Q: The target is a PPM-type phosphatase domain-containing protein from Saprospirales, and the binder is a 68-residue minibinder.

Target: MQYIAKSLPKKGKLKNGDHFGFYEDERVQIACVADGVGGNACDWKASEQACEDLVYFYKNEFASLGVQEGIAQSLRKTFARIYWTKGRCEGMLTTLVAVIIDRQSGEYFYFGIGDSLILKFEEGAIEELTPECEFRIQPDLLPSRVKSGGSLKEGTCFALMSDGVYTNRKNYKQEIALVLGSDNWESKFDEIMYLNQLTQFDDMTLLLLKG

Starting design: QTLEEFDDSKDEGVWLLGENLLYINRDEDDPDTFGVNLWVNGRPSTKVVRKSELAAAQAEAVARMKAA

This is the structural model for those sequences.
């Protein structure tokens, strides 16, 4: 799948509390968005670690377990590092949403914790894949949250986003659908992100996967 | 599976036994202080120890993981 992403810090904010990641090799594509939870000065670190460490641990440690199990174990280690952070960033938290494409099987997997969102666009329908909005991070529960979506249908698209994209924006699903349906979708993506930035009230991150 | 003794020249280590997890990490601000962190039966616990106490703390943590 092709991807495009942008992350925009809230106006006047020193460090963006959101982060996105994308990794691709011959076996897998991994896309993720994380929204660092406020409460200390380390929301930026939590979101960065969630995205970067998921990819790093899968790639370097757990890929041999297969895609679903490898991602599940990578998430356990990733969130253990966040959960037990010592020192000035102790207690830092983040959301995470991820979509993982197994390029060999043609299957996809997804994961979500917190209020960040995954949308699937398939055959004219829009489906929310992240059904739970729970911020409690429990390392032993994370493997059970990696869901199989089955076989990826041709032309399927995904949108991963922090709540800055959808909160108080009634038409966000339709705007994304128009971008994904455009021949010049990258230019359209930049346009909607610029326009939405003009009324931005929170960190704002959108990642699109186009089949 | 046998849980390896933590190499205290490293900054962290993770061990998994079923749904139980042991995580050992060096304090970023005090390099001779370590957390021995357990997730057993859905309950977190942490023991903060000096480098000299780390092997004993790990052995106790491993025993708790196996007993759960």
């Amino acid at each position: 799948m092709q991807y495009i992403a942008k992350s925009l810090p809230k106006k006047g904010k020193l460090k963006n509390g959101d982060h996105f990641g994308f990794y691709e090799d011959e076996r897998v594509q991994i896309a993720c968005v994380a929204d660092g939870v406020g409460g200390n000065a380390c929301d930026w670190k939590a979101s960065e670690q969630a995205c970067e460490d998921l990819v790093y641990f899968y790639k370097n440690e757990f890929a041999s377990l297969g895609v679903q199990e490898g991602i599940a174990q990578s998430l356990r280690k990733t969130f253990a590092r966040i959960y037990w952070t010592k020192g000035r960033c102790e207690g830092m938290l983040t959301t995470l949403v991820a979509v993982i494409i197994d390029r060999q099987s043609g299957e996809y997997f997804y994961f979500g914790i917190g209020d960040s969102l995954i949308l699937k666009f398939e055959e004219g329908a829009i489906e929310e894949l992240t059904p739970e909005c729970e911020f409690r991070i429990q390392p032993d529960l994370l493997p059970s949250r990696v869901k199989s979506g089955g076989s990826l249908k041709e032309g399927t698209c995904f949108a991963l986003m922090s709540d800055g994209v959808y909160t108080n924006r009634k038409n966000y699903k339709q705007e994304i659908a128009l971008v994904l349906g455009s021949d010049n979708w990258e230019s359209k993506f930049d346009e909607i992100m610029y326009l939405n930035q003009l009324t931005q009230f929170d960190d704002m991150t959108l990642l699109l996967l186009k089949g | 599976q046998t849980l390896e003794e933590f190499d205290d020249s490293k900054d962290e280590g993770v061990w998994l036994l079923g749904e139980n997890l042991l995580y050992i990490n060096r304090d970023e601000d005090d390099p001779d202080t370590f957390g021995v962190n357990l997730w057993v039966n859905g309950r977190p616990s942490t023991k903060v120890v000096r480098k000299s106490e780390l092997a004993a703390a790990q052995a106790e943590a491993v025993a708790r993981m196996k007993a759960a």

How does this design sit on the target?

A: Its strands lie across a target helix and the neighboring loops. Binder L21, Y23, N37 and W39 gather around target W84, while binder V14 and L16 rest farther along the helix. Binder E12 and E28 form salt bridges with target R81 and K45, respectively. All structures and effects on binding here are computed, not measured, and reflect a prediction model's judgment of the interface.

Q: What does the binder change L16R do?

A: It is predicted to be deleterious. Leucine on the first strand lies against target Q73 and R76, and the mutant has no reliable placement. A positive charge beside R76 may be repelled.

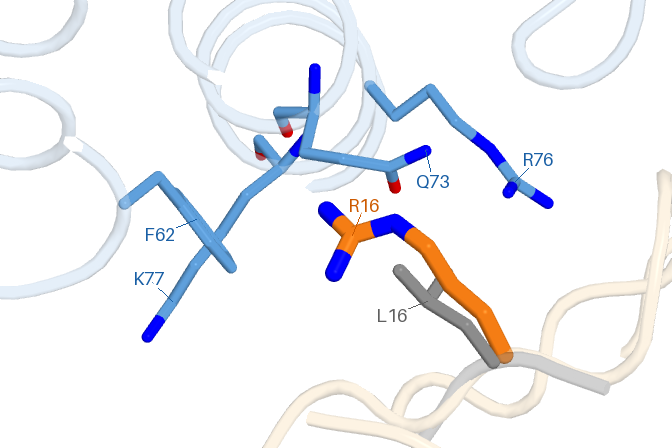
L16R overlaid on the earlier pose, with the old side chain gray, the new one orange, and target F62, Q73, R76 and K77 blue. Each close-up shows one of several predicted models, with close polar atoms joined by dashes; only those that persist from model to model count as bonds in the text.

Q: What about T46Y, on the fourth strand?

A: That is a large predicted loss. Threonine only grazes target W84 and K86, and with tyrosine the model cannot place the binder confidently. Perhaps there is too little room for a ring.

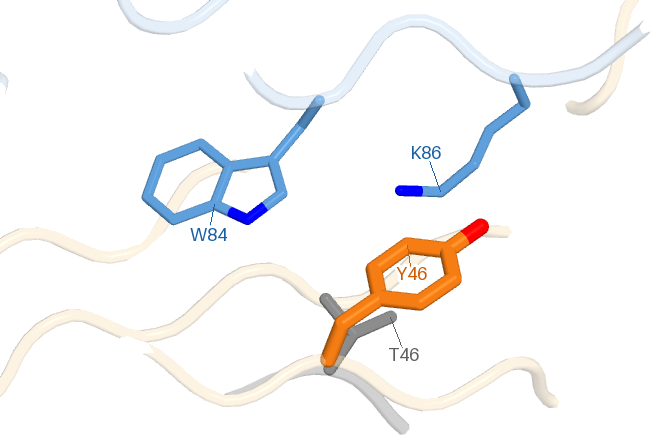
T46Y overlaid on the earlier pose, with target W84 and K86.

Q: And N25L, on the second strand?

A: The predicted effect is strongly negative. Asparagine hydrogen-bonds to the backbone of target W84. Leucine is similar in size but its side chain cannot make that bond, which may be why the pose becomes uncertain.

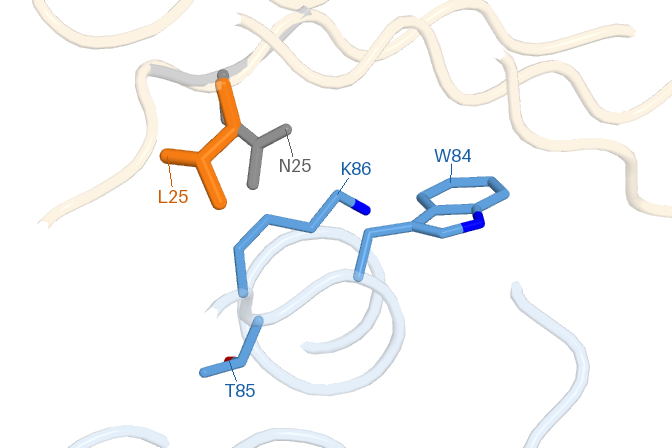
N25L overlaid on the earlier pose, with target W84, T85 and K86.

Q: How does E19D fare?

A: It is predicted to be neutral, so the starting design remains the running best. Either acid in this loop just brushes target R76 and D140, and the shorter one keeps the same charge.

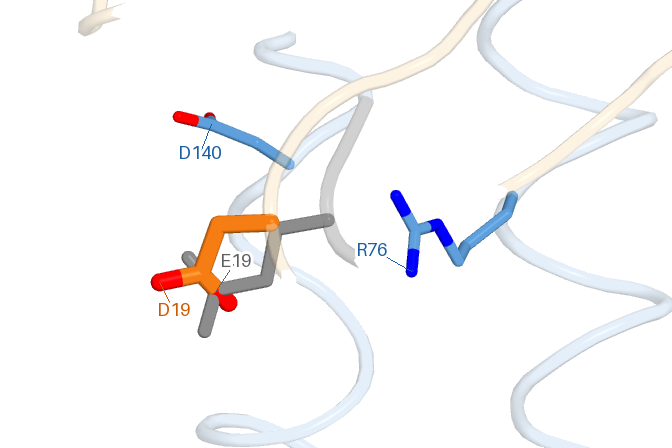
E19D with target R76 and D140.

Q: What happens with L21K?

A: It is expected to reduce affinity sharply. Leucine on the second strand nestles against target A80 and W84, whereas the mutant finds no convincing pose. Burying a charge in that nonpolar patch is probably costly.

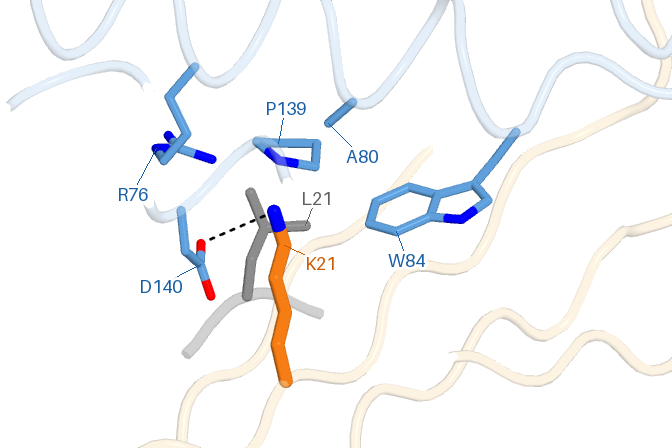
L21K with target R76, A80, W84, P139 and D140.

Q: And G42I?

A: A large loss is predicted. This loop glycine hardly meets target D140, yet isoleucine leaves the binder's placement in doubt. The contacts explain little, though the loop may need a backbone shape that glycine adopts easily.

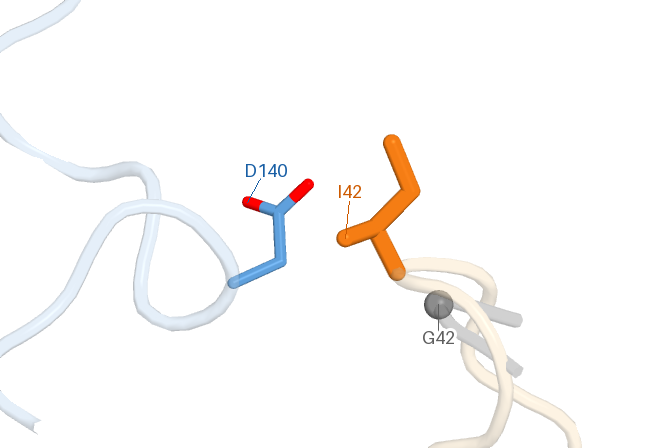
G42I with target D140.

Q: Back at position 16, what does L16F do?

A: It brings a large predicted gain and becomes the running best. Phenylalanine keeps leucine's contacts with target Q73 and R76 and also reaches target F62. Elsewhere, binder D27 now leans on target K86, and binder D29 hydrogen-bonds to the backbone of target R88. A broad, uncharged ring seems to suit this surface better than leucine or arginine.

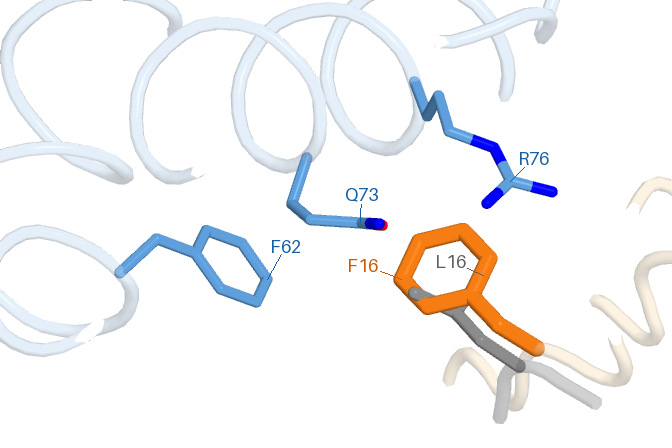
L16F with target F62, Q73 and R76.

Q: With L16F carried forward, what about Y23F?

A: The predicted effect is negative. Both rings, on the second strand, lie against target A80, R81 and W84, and the mutant even adds packing between binder E12 and R81. The contacts do not show why the hydroxyl is favored.

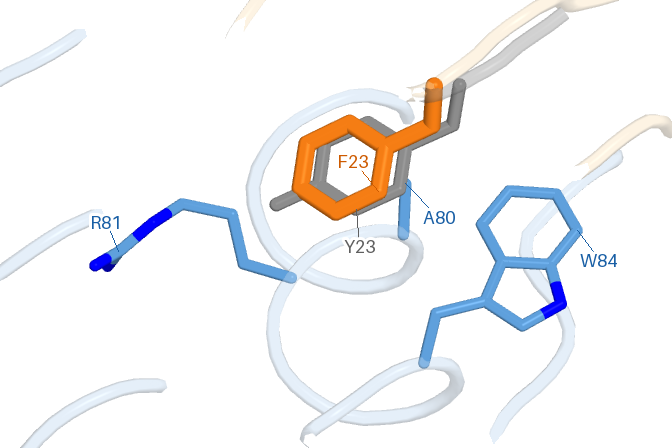
Y23F with target A80, R81 and W84.

Q: How about L38H, on the third strand?

A: Predicted binding is essentially unchanged, so leucine stays. Both side chains make only glancing contact with target W84.

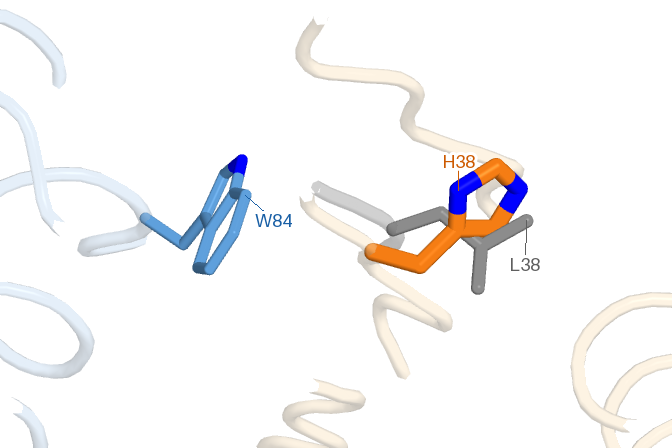
L38H with target W84.

Q: What does reversing a charge with E19R do?

A: It is predicted to be deleterious. In the running best, glutamate rests against target L142. Arginine loses that contact and merely skims target R76, D140 and L141. Since aspartate is tolerated in the starting design, this spot near R76 may prefer a negative charge.

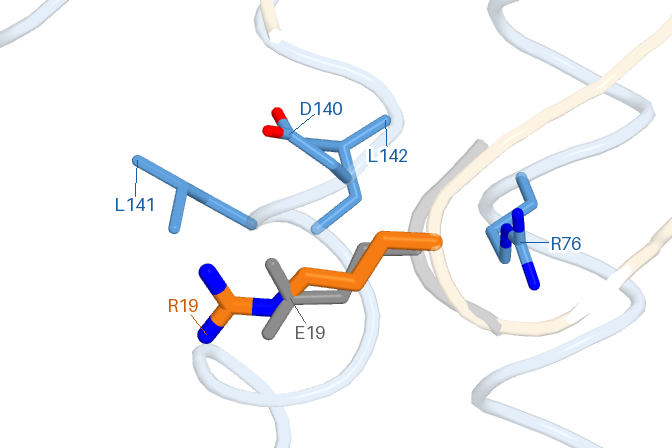
E19R with target R76, D140, L141 and L142.

Q: And N37G, on the third strand?

A: This mutant is expected to reduce affinity greatly. Asparagine presses against target W84 and hydrogen-bonds to target K86. Glycine has no side chain for either job, and no dependable pose emerges.

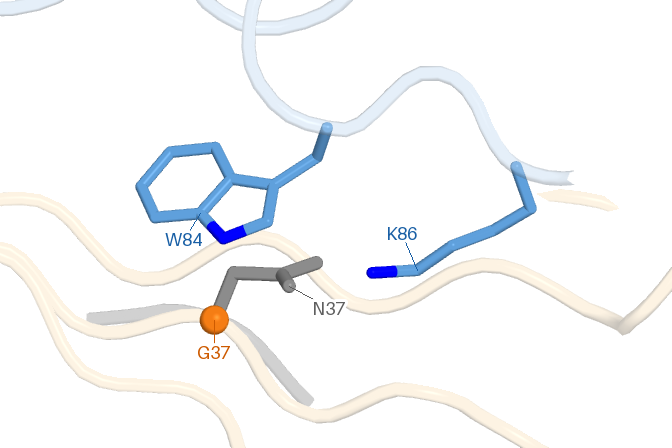
N37G with target W84 and K86.

Q: What comes of N25H?

A: It is predicted to be strongly deleterious. The binder can no longer be placed with confidence. Histidine can form hydrogen bonds, unlike leucine, so the link to the backbone of target W84 probably depends on asparagine's size and geometry as well as its polarity.

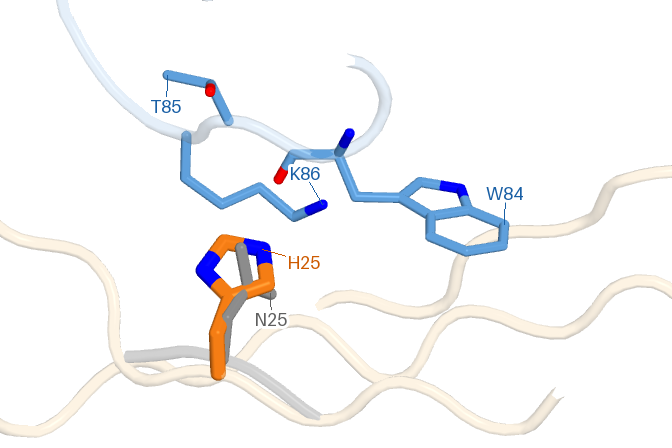
N25H overlaid on the earlier pose, with target W84, T85 and K86.

Q: What about N37V?

A: That too is a large predicted loss, with an unsettled pose. Valine offers some bulk for target W84, but its side chain cannot hydrogen-bond to target K86. Together with glycine, it suggests that the amide matters here.

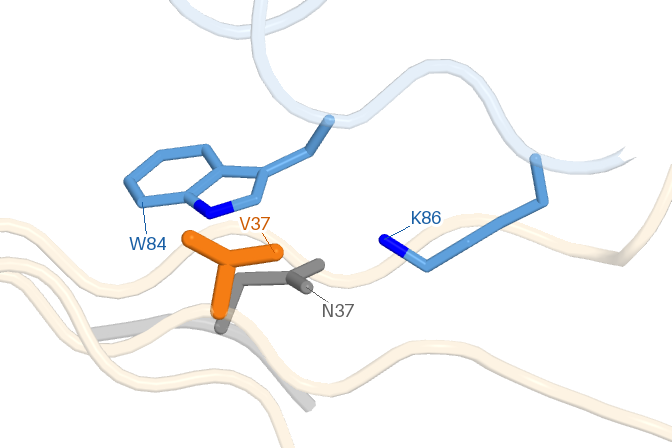
N37V overlaid on the earlier pose, with target W84 and K86.

Q: How does L38R compare with the running best?

A: It is predicted to be beneficial and joins L16F in the running best. Like leucine and histidine, arginine scarcely reaches target W84, so the contacts leave this gain unexplained.

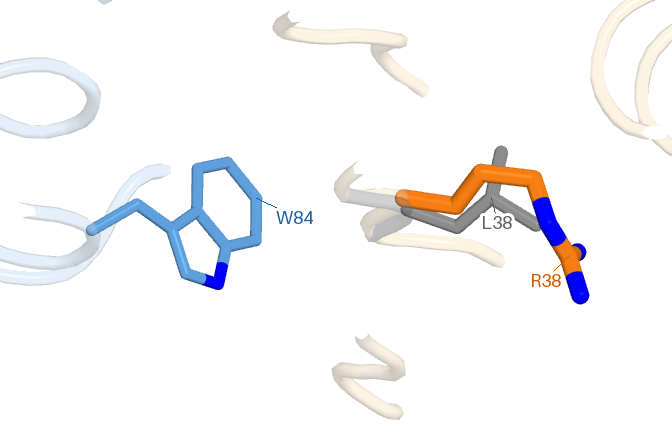
L38R with target W84.

Q: And V14F, on the first strand?

A: It is expected to enhance affinity, and this mutant becomes the running best. Valine contacts target K77, while phenylalanine spans both K77 and F57, plausibly benefiting from ring-to-ring packing. Binder E28 also gains a hydrogen bond from its backbone to that of target K86. In exchange, binder F16 loses its packing with target F62 and Q73, as does binder E19 with target L142.

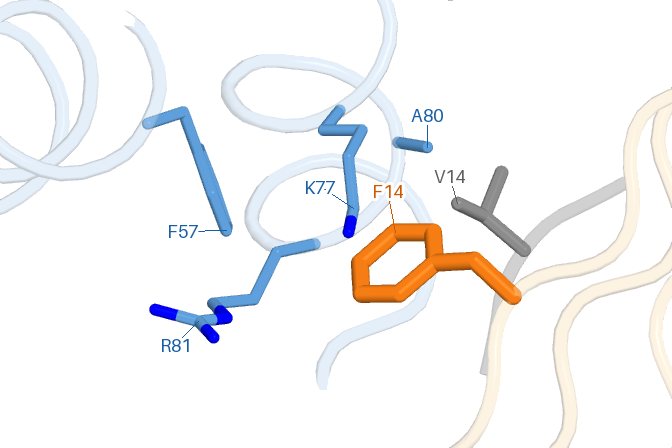
V14F with target F57, K77, A80 and R81.

Q: What does E28D do?

A: The predicted effect is neutral, and glutamate stays. Either loop residue forms the salt bridge with target K45 and the backbone bond with target K86, so length seems unimportant here. Binder E19 loses a backbone hydrogen bond to target R76 at no evident cost.

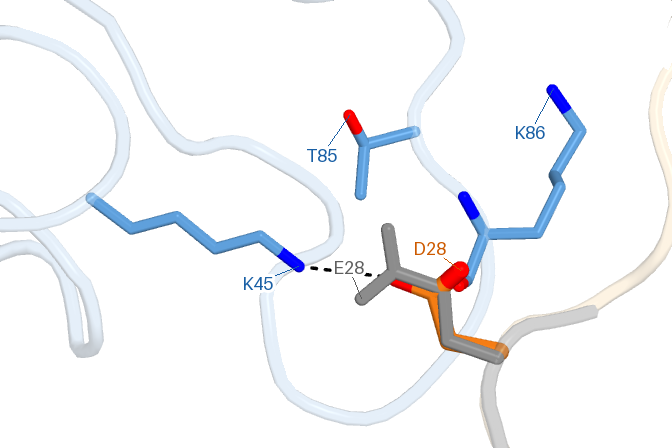
E28D with target K45, T85 and K86.

Q: Which design is best overall?

A: The one carrying V14F, L16F and L38R. It shows a large predicted gain over the start, and its interface is modelled with confidence.

Final design: QTLEEFDDSKDEGFWFLGENLLYINRDEDDPDTFGVNRWVNGRPSTKVVRKSELAAAQAEAVARMKAA

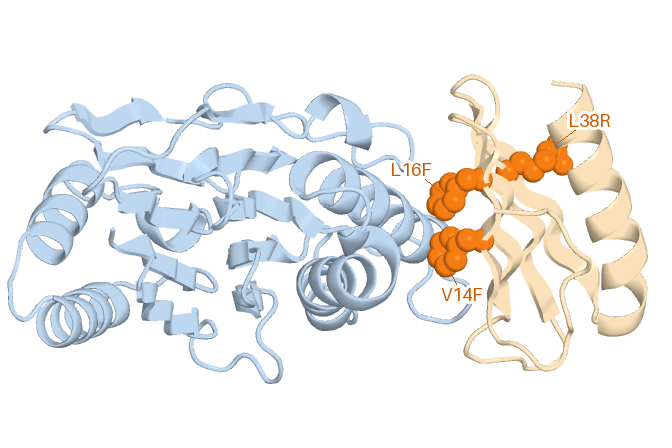
The final complex, with the target pale blue, the binder pale orange, and the side chains from V14F, L16F and L38R as orange spheres.

Q: So what does this target want from a binder?

A: The predictions favor enclosing target W84 with leucine at binder position 21, tyrosine at 23 and tryptophan at 39, although no mutant tests W39. They favor asparagine at binder positions 25 and 37, bonding to the target's W84 backbone and K86, respectively. Along the helix, phenylalanines at binder positions 14 and 16 cover target F57, R76 and K77.

Around this core, binder acids E12, E28 and D29 pair with target R81, K45 and R88. Either acid serves at binder positions 19 and 28, and arginine is favored at 38 for no clear reason.

In the binder, the predictions argue against positive charge at 16, 19 or 21, losing the hydroxyl at 23, replacing the asparagine at 25 or 37, and adding bulk such as isoleucine at 42 or tyrosine at 46.